Editing a minibinder for fluorescence recovery protein

The target is fluorescence recovery protein from Betaproteobacteria.

Target sequence: MQTNELTRNLNWSSAEKKIARAAFDAALERERAAARREVERILLSSPDSAEIWHVRDYLNEKAREIDTKYDYRYSVLIDVFALLVAQGWLTLDELMGLHSEKLGLIQAASAYWGKRDA

Starting binder sequence: SEEEEEESESESEESLSRAEALKVYLKAQLKEWKKELKSVKDPKERKKAVKEIKKEMKAIIRFFKRQTGGEFDEVLKELEKAFKDIIKKALQ

Co-folded model of the target and the binder:
């Protein structure tokens, strides 16, 4: 039986906040670095000058995704981390130190995001 | 493309599992909220906990709607209904 019923999403210890901040920042940096590499790939893989509009469209979509996904509010941080884990921007190992209830919720929500979306 | 039966089975099972995975997660979240509310004996503290949990529930729903475009709105409505029942019992 889980005995830590008072450890809800809103109640993050100081130690947990440090882990969360580091994980969040690391995932964001990885995603930005990957976006940079994708722009380089697009431009280098085709000599067509119109590919600049492909890059624009890619960056617009990536910016929208990042702005809606990276939400550093403790009320949704479990859901944010679950999505980042499912997408491969973050590992569960990087979240070790969070209370087991939070890790369990992140795992459960991550299973949802890991399924294909139409 | 020619071996669609094996891909079809995997994708169909994953699609049904996606909705079920969301329900599993939301049920786990409801369970944690229910346990928290049962553990708070002081009526004033219970009201404060309800207020904070309502904010969490609304934020979760908004996050999922934003990320999915409303694909699972019915499942999220079930969460909201179950939450209202939990709140009603916690405040009586």
């Amino acid at each position: 039986m889980q005995t830590n019923e008072l450890t809800r999403n809103l109640n993050w210890s100081s130690a947990e906040k440090k882990i969360a901040r580091a994980a969040f920042d690391a995932a964001l940096e990885r995603e930005r670095a990957a976006a940079r590499r994708e722009v380089e790939r697009i431009l280098l893989s085709s000599p067509d000058s119109a590919e600049i509009w492909h890059v624009r469209d890619y960056l617009n979509e990536k910016a929208r995704e990042i702005d809606t996904k990276y939400d550093y509010r403790y009320s949704v941080l479990i859901d944010v981390f679950a999505l980042l884990v499912a997408q491969g921007w973050l590992t569960l190992d990087e979240l070790m130190g969070l209370h087991s209830e939070k890790l369990g919720l992140i795992q459960a929500a991550s299973a949802y995001w890991g399924k294909r979306d139409a | 493309s020619e071996e669609e039966e094996e891909e079809s089975e995997s994708e169909s099972e994953e699609s049904l599992s996606r909705a079920e995975a969301l329900k599993v997660y939301l049920k786990a979240q409801l369970k944690e909220w229910k346990k928290e509310l049962k553990s708070v004996k002081d009526p004033k503290e219970r009201k404060k906990a309800v207020k904070e949990i309502k904010k969490e529930m609304k934020a979760i729903i908004r996050f999922f709607k934003r990320q999915t475009g409303g694909e699972f709105d019915e499942v999220l409505k079930e969460l909201e209904k179950a939450f209202k029942d939990i709140i009603k019992k916690a405040l009586q």

All structures and binding effects here are computed, not measured, and may be mistaken.

1. What do Ile61Val and Phe63Tyr do to the starting binder, our first template? Ile61 has no steady target contact, while Phe63 rests against target Asp79, Val80, Leu83 and Trp113. Result: Predicted binding is much weaker, with no reliable pose. Either the shortened side chain or the added hydroxyl could be responsible.

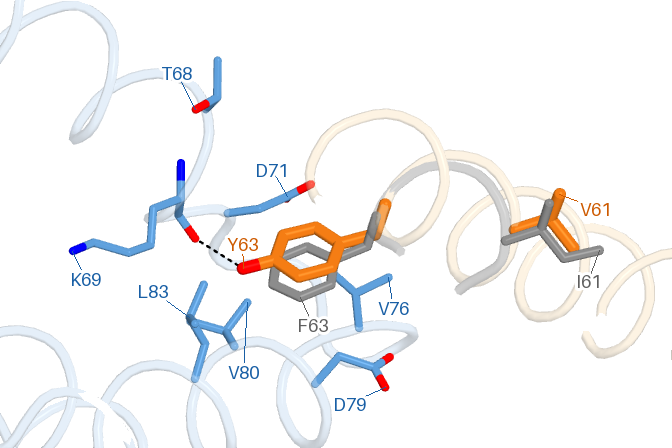
Phe63Tyr and Ile61Val, with target Asp79, Val80 and Leu83 in view; old side chains are gray, new ones orange and target residues blue. Each close-up shows one of several predicted models, with close polar atoms joined by dashes; the description keeps to bonds found in a majority of the models.

2. How about Tyr25Val with Phe64Lys? Tyr25 hydrogen-bonds to target Asp79 and lies against Leu105, Ala108 and Ala109; Phe64 meets target Tyr112 and Trp113. Result: Predicted affinity is lower, and the binder shifts. Val25 reaches only target Ala109. Lys64 forms a salt bridge with target Asp79, apparently too little to replace two aromatic rings.

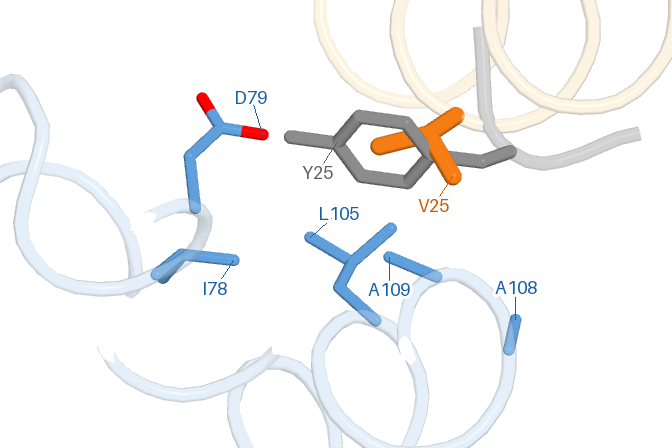
Tyr25Val with target Asp79, Leu105, Ala108 and Ala109.

3. What happens with Glu32Ile, Lys35Arg and Thr68Ser? Glu32 grazes target Glu101, Lys35 has no steady partner, and Thr68 contacts target Tyr112 and Trp113. Result: This variant is expected to be a stronger binder and becomes the template. Ile32 packs against target Glu101 and Leu105, Arg35 pairs with Glu101, and Ser68 keeps Trp113. Replacing an acid near target Glu101 and supplying a countercharge plausibly helps, though no edit is tested alone.

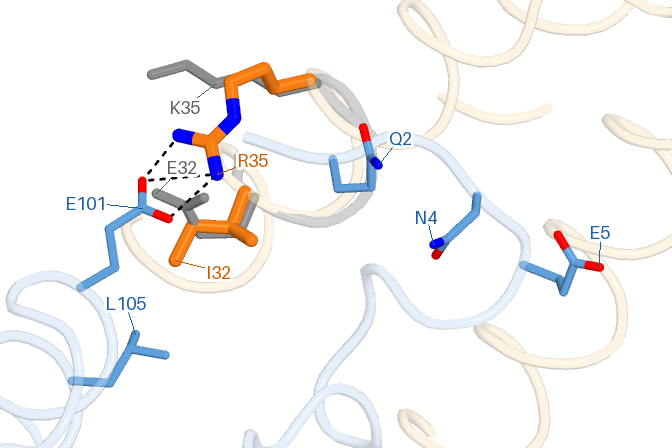
Glu32Ile and Lys35Arg with target Glu101 and Leu105.

4. What about Glu36Ser and Glu56Lys? Glu36 lies against target Arg8, and Glu56 against target Ser75. Result: The pose moves, and predicted binding is far weaker. Ser36 meets target Leu6 and Lys56 stays on Ser75, but binder Arg35 loses its salt bridge. Removing two acids and adding a positive charge near target Arg8 may be unfavorable.

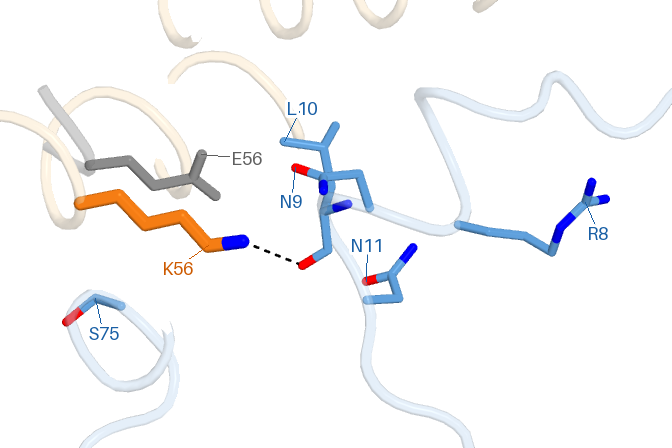
Glu56Lys with target Arg8, Asn9 and Ser75.

5. What does Phe63Tyr do alone? Phe63 still sits on target Asp79, Val80, Leu83 and Trp113. Result: Predicted affinity is higher, so the edit joins the template. Tyr63 gives up target Trp113, adds Asp71 and Val76, and hydrogen-bonds to the Lys69 backbone, which likely anchors the ring. Variant 1 may therefore have suffered from Ile61Val, although its template also differed.

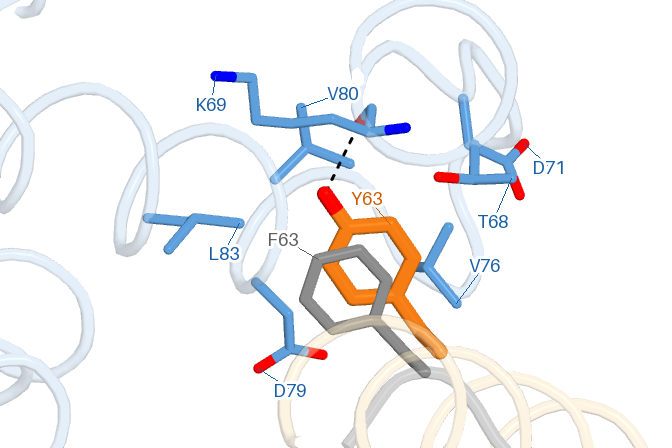
Phe63Tyr with target Lys69, Asp71, Val76 and Asp79.

6. How do Glu36Lys, Ala49Val and Glu56Gln fare? Glu36 now touches target Leu6, Ala49 has no steady contact, and Glu56 hydrogen-bonds to target Asn9 and touches Ser75. Result: A much weaker binder is expected, and no dependable pose emerges. Two acids again disappear near target Arg8, though the bulkier Val49 could also matter.

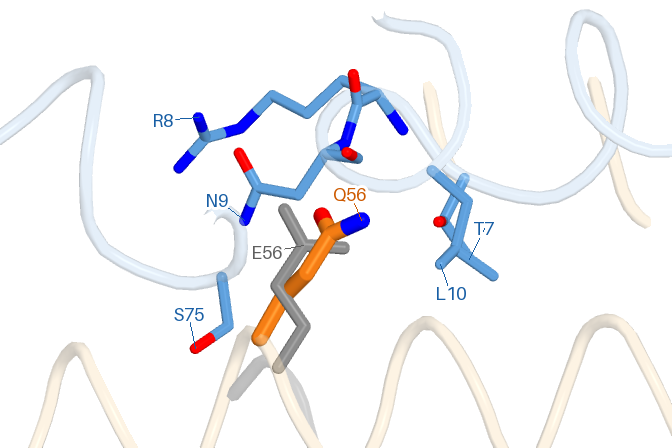
Glu56Gln overlaid on the template's pose, with target Arg8, Asn9 and Ser75.

7. What follows from Ile32Phe and Glu56Val? Ile32 only brushes target Glu101 in this template, while Glu56 contacts target Asn9 and Ser75. Result: Predicted binding is much weaker, leaving the pose uncertain. Valine cannot make glutamate's side-chain hydrogen bond, and phenylalanine may crowd its neighbors.

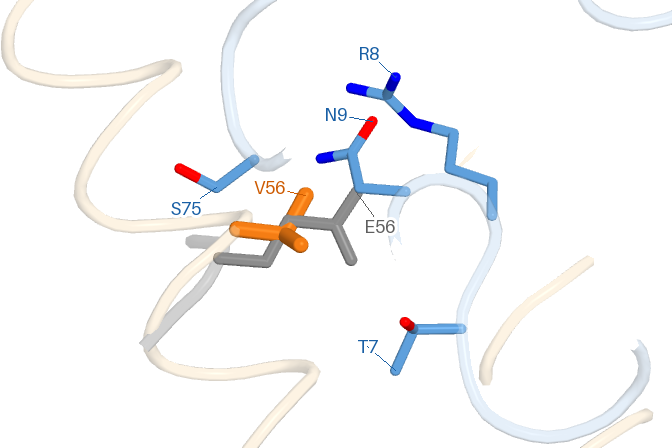
Glu56Val overlaid on the template's pose, with target Arg8, Asn9 and Ser75.

8. And Ala21Tyr with Ile60Glu? Ala21 sits against target Ala111; Ile60 skims target Ser75, Val76 and Asp79. Result: Predicted affinity is far lower, without a trustworthy pose. Tyrosine may not fit alanine's space, and Glu60 could repel target Asp79.

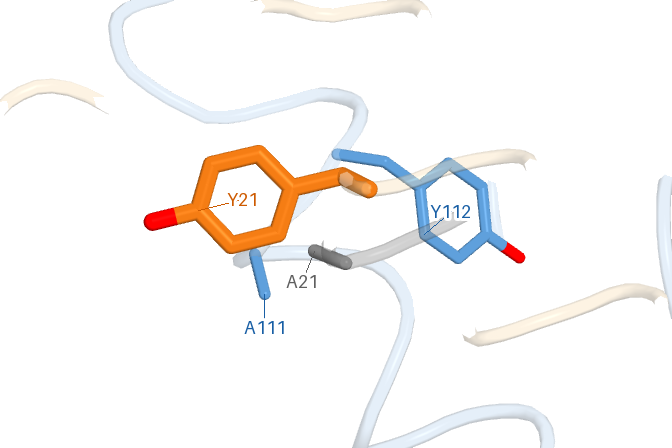
Ala21Tyr overlaid on the template's pose, with target Ala111 and Tyr112.

9. What does Glu36Pro do? Glu36, in the first helix, contacts target Leu6. Result: Predicted binding is about the same, and the template stays. Pro36 keeps that contact, while binder Ala49 and Ile60 pick up target Leu6 and Arg8, respectively. The acid at 36 seems dispensable, shifting suspicion in variants 4 and 6 toward position 56.

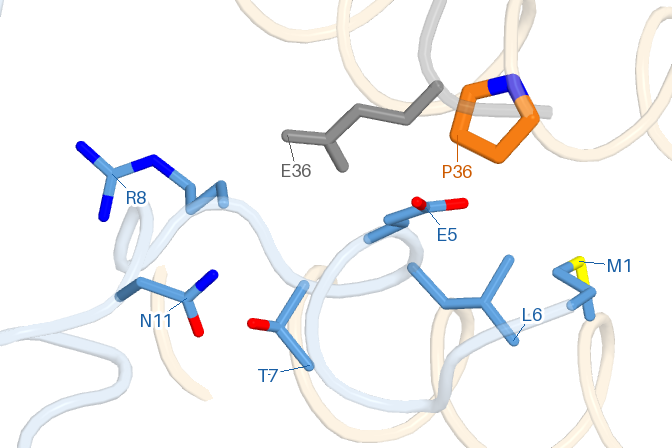
Glu36Pro with target Leu6, Thr7 and Arg8.

10. How do Ala21Arg and Leu22Ile play out? Ala21 touches target Ala111, and Leu22 touches target Tyr112. Result: This is expected to be a far weaker binder, with no convincing pose. A second large residue at 21 suggests limited room, but isoleucine's branching near the backbone might also disturb the helix.

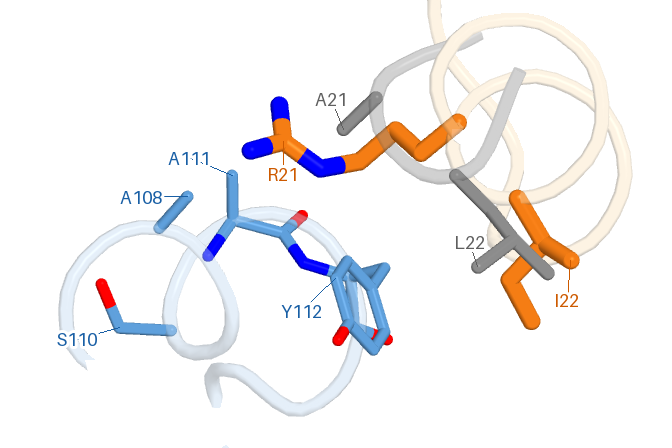
Ala21Arg and Leu22Ile overlaid on the template's pose, with target Ala111 and Tyr112.

11. What comes of Glu36Asp and Ile53Tyr? Glu36 rests on target Leu6, which Ile53 only grazes. Result: Predicted affinity is much lower, and the binder finds no reliable placement. Since position 36 tolerates even proline, the bulky Tyr53 is the likelier cause.

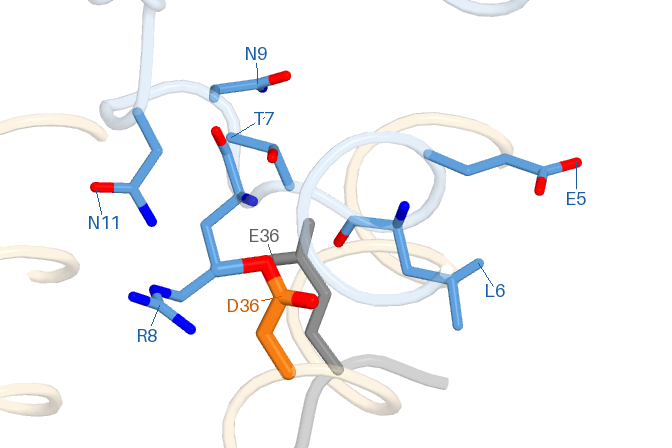
Glu36Asp with target Leu6, Arg8 and Asn9.

12. What about Gln29Leu and Ala59Asp? Gln29 has no steady contact at this point, and Ala59 lightly touches target Arg73, Ser75 and Val76. Result: Predicted binding is stronger, and both edits enter the template. Asp59 makes a salt bridge with target Arg73 and a hydrogen bond to Ser75, while Leu29 brushes target Leu10 and Leu105. Aspartate appears well matched to this polar loop, though either edit may contribute.

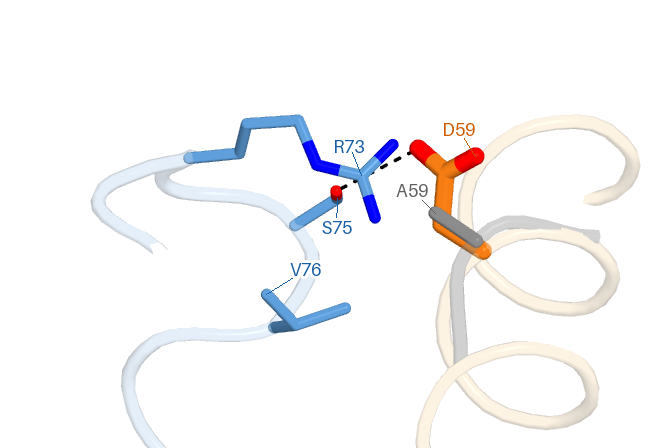
Ala59Asp with target Arg73, Ser75 and Val76.

13. How do Leu16Glu and Gln67Met fare? Leu16's backbone hydrogen-bonds to target Lys115; Gln67 bonds to the backbone of target Thr68 and touches Leu83 and Trp113. Result: The variant is expected to be a stronger binder and takes over as template. Met67 lies against target Thr68, Lys69, Leu83 and Trp113, a largely nonpolar surface that probably suits methionine. Glu16 has no steady contact, but binder Ser17, Ser68 and Glu71 gain hydrogen bonds to target Lys115, Arg116 and Tyr112, respectively.

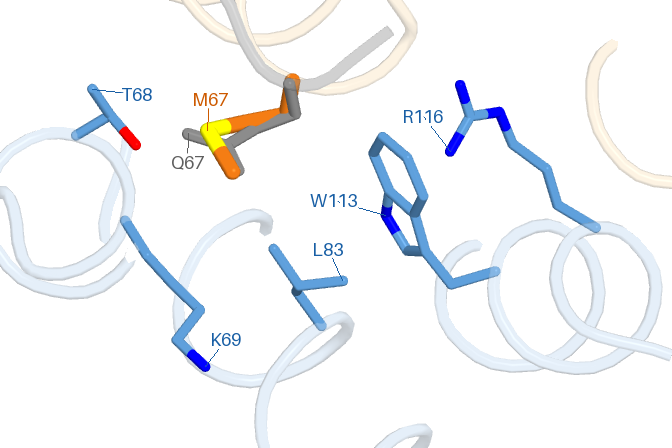
Gln67Met with target Thr68, Lys69, Leu83 and Trp113.

14. What happens with Arg18Gln and Leu29Phe? Arg18 lies along target Tyr112, Lys115 and Arg116, and Leu29 now packs against target Leu105. Result: Predicted affinity is far lower. Gln18 bonds to the backbone of target Lys115 but loses Tyr112. Phe29 adds target Leu10 and Ile78, yet binder Met67, Ser68 and Glu71 each lose a contact. The larger ring may unseat the binder, or arginine's reach may be missed.

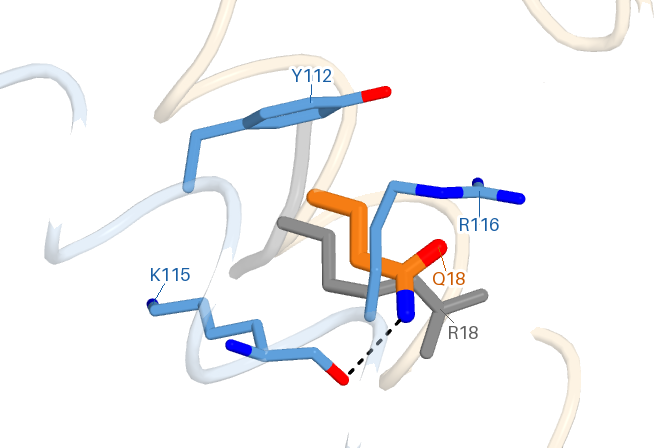
Arg18Gln with target Tyr112, Lys115 and Arg116.

15. What do Ile60Thr and Ser68Asp bring? Ile60 skims target Ser75, Val76 and Asp79; Ser68 touches target Trp113 and bonds to Arg116 through its own backbone. Result: Predicted binding is essentially unchanged, so the template is kept. Thr60 remains peripheral, while Asp68 pairs with target Arg116 and hydrogen-bonds to Tyr112. Binder Glu71 loses its bond to Tyr112, and Tyr63 and Met67 each lose a contact, perhaps canceling the gains.

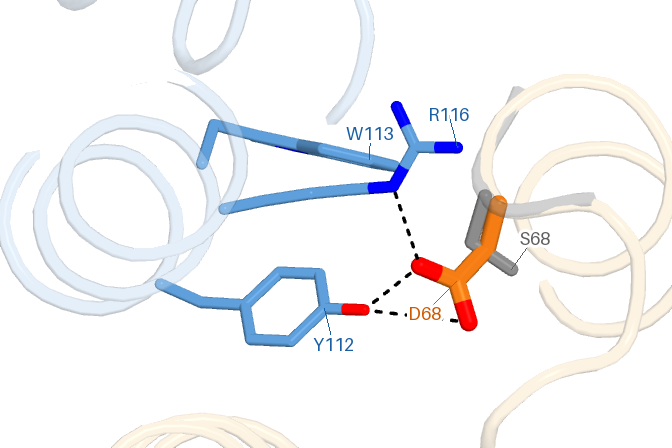
Ser68Asp with target Tyr112, Trp113 and Arg116.

16. How about Leu29Lys and Gly69Ser? Leu29 contacts target Leu105, while Gly69, in a loop, grazes target Arg116. Result: A much weaker binder is expected. Lys29 still meets target Leu105, Ser69 has no steady partner, and binder Ser68 and Glu71 lose their bonds to target Arg116. Lysine probably suits the nonpolar patch poorly, and the loop may need glycine's flexibility.

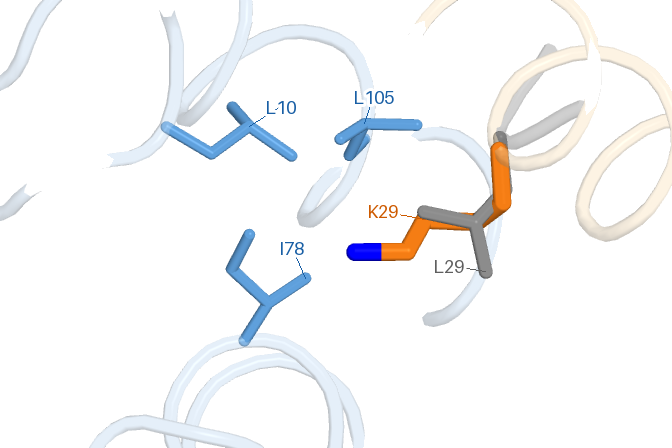
Leu29Lys with target Leu10, Ile78 and Leu105.

17. What follows from Leu22Glu and Glu45His? Leu22 rests on target Tyr112, and Glu45 just reaches target Leu6. Result: Predicted binding is weaker. Glu22 stays on target Tyr112 and His45 meets Asn4, but binder Ser17 and Arg18 lose hold of target Lys115, and Arg18 of Arg116 too. A carboxylate is likely a poorer partner than leucine for the aromatic ring.

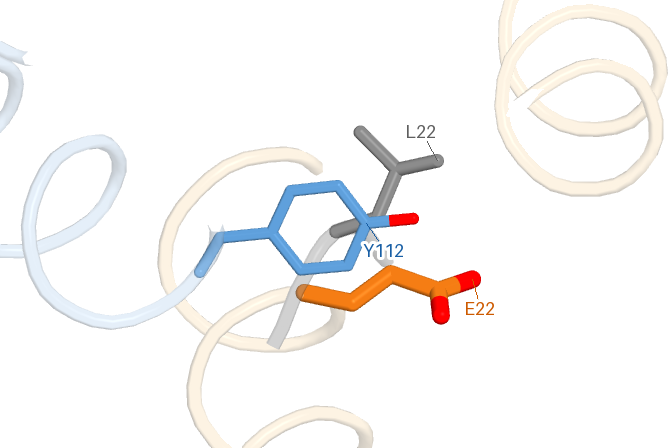
Leu22Glu with target Tyr112.

The best design is variant 13, with much stronger predicted binding than the start. It carries Leu16Glu, Gln29Leu, Glu32Ile, Lys35Arg, Ala59Asp, Phe63Tyr, Gln67Met and Thr68Ser.

Final binder sequence: SEEEEEESESESEESESRAEALKVYLKALLKIWKRELKSVKDPKERKKAVKEIKKEMKDIIRYFKRMSGGEFDEVLKELEKAFKDIIKKALQ

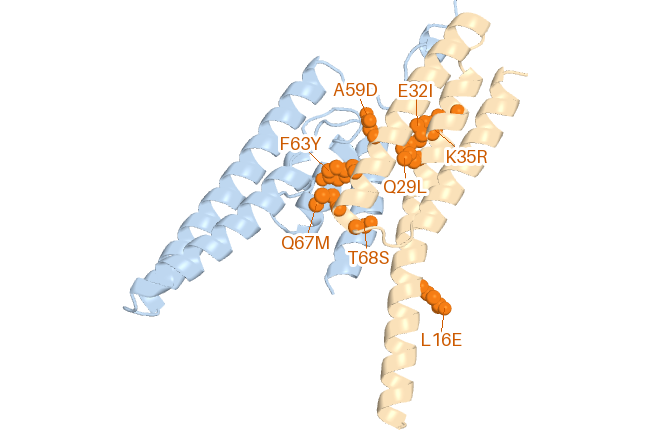
The final complex, with the target pale blue, the binder pale orange and the side chains that differ from the start as orange spheres.

What does this target want? The predictions favor nonpolar cover for two patches. Binder Leu22, Phe64, Met67 and Phe72, with the long Arg18, surround target Tyr112 and Trp113, while binder Tyr25, Leu29 and Ile32 cover target Leu105. Tyrosine suits binder positions 25 and 63, combining packing with hydrogen bonds to target Asp79 and the Lys69 backbone, respectively.

Around these patches, the predictions favor complementary charges: binder Arg35 with target Glu101, Glu56 with target Arg8, Asp59 with target Arg73, and Glu71 with target Arg116. Binder position 68 accepts serine or aspartate, and 36 tolerates proline.

They disfavor large side chains at binder positions 21 and 53, phenylalanine or lysine at 29, charges at 22 and 64, and replacing Tyr25, Glu56 or Gly69. Each of these warnings comes from combined edits, so the blame on any one position remains an inference.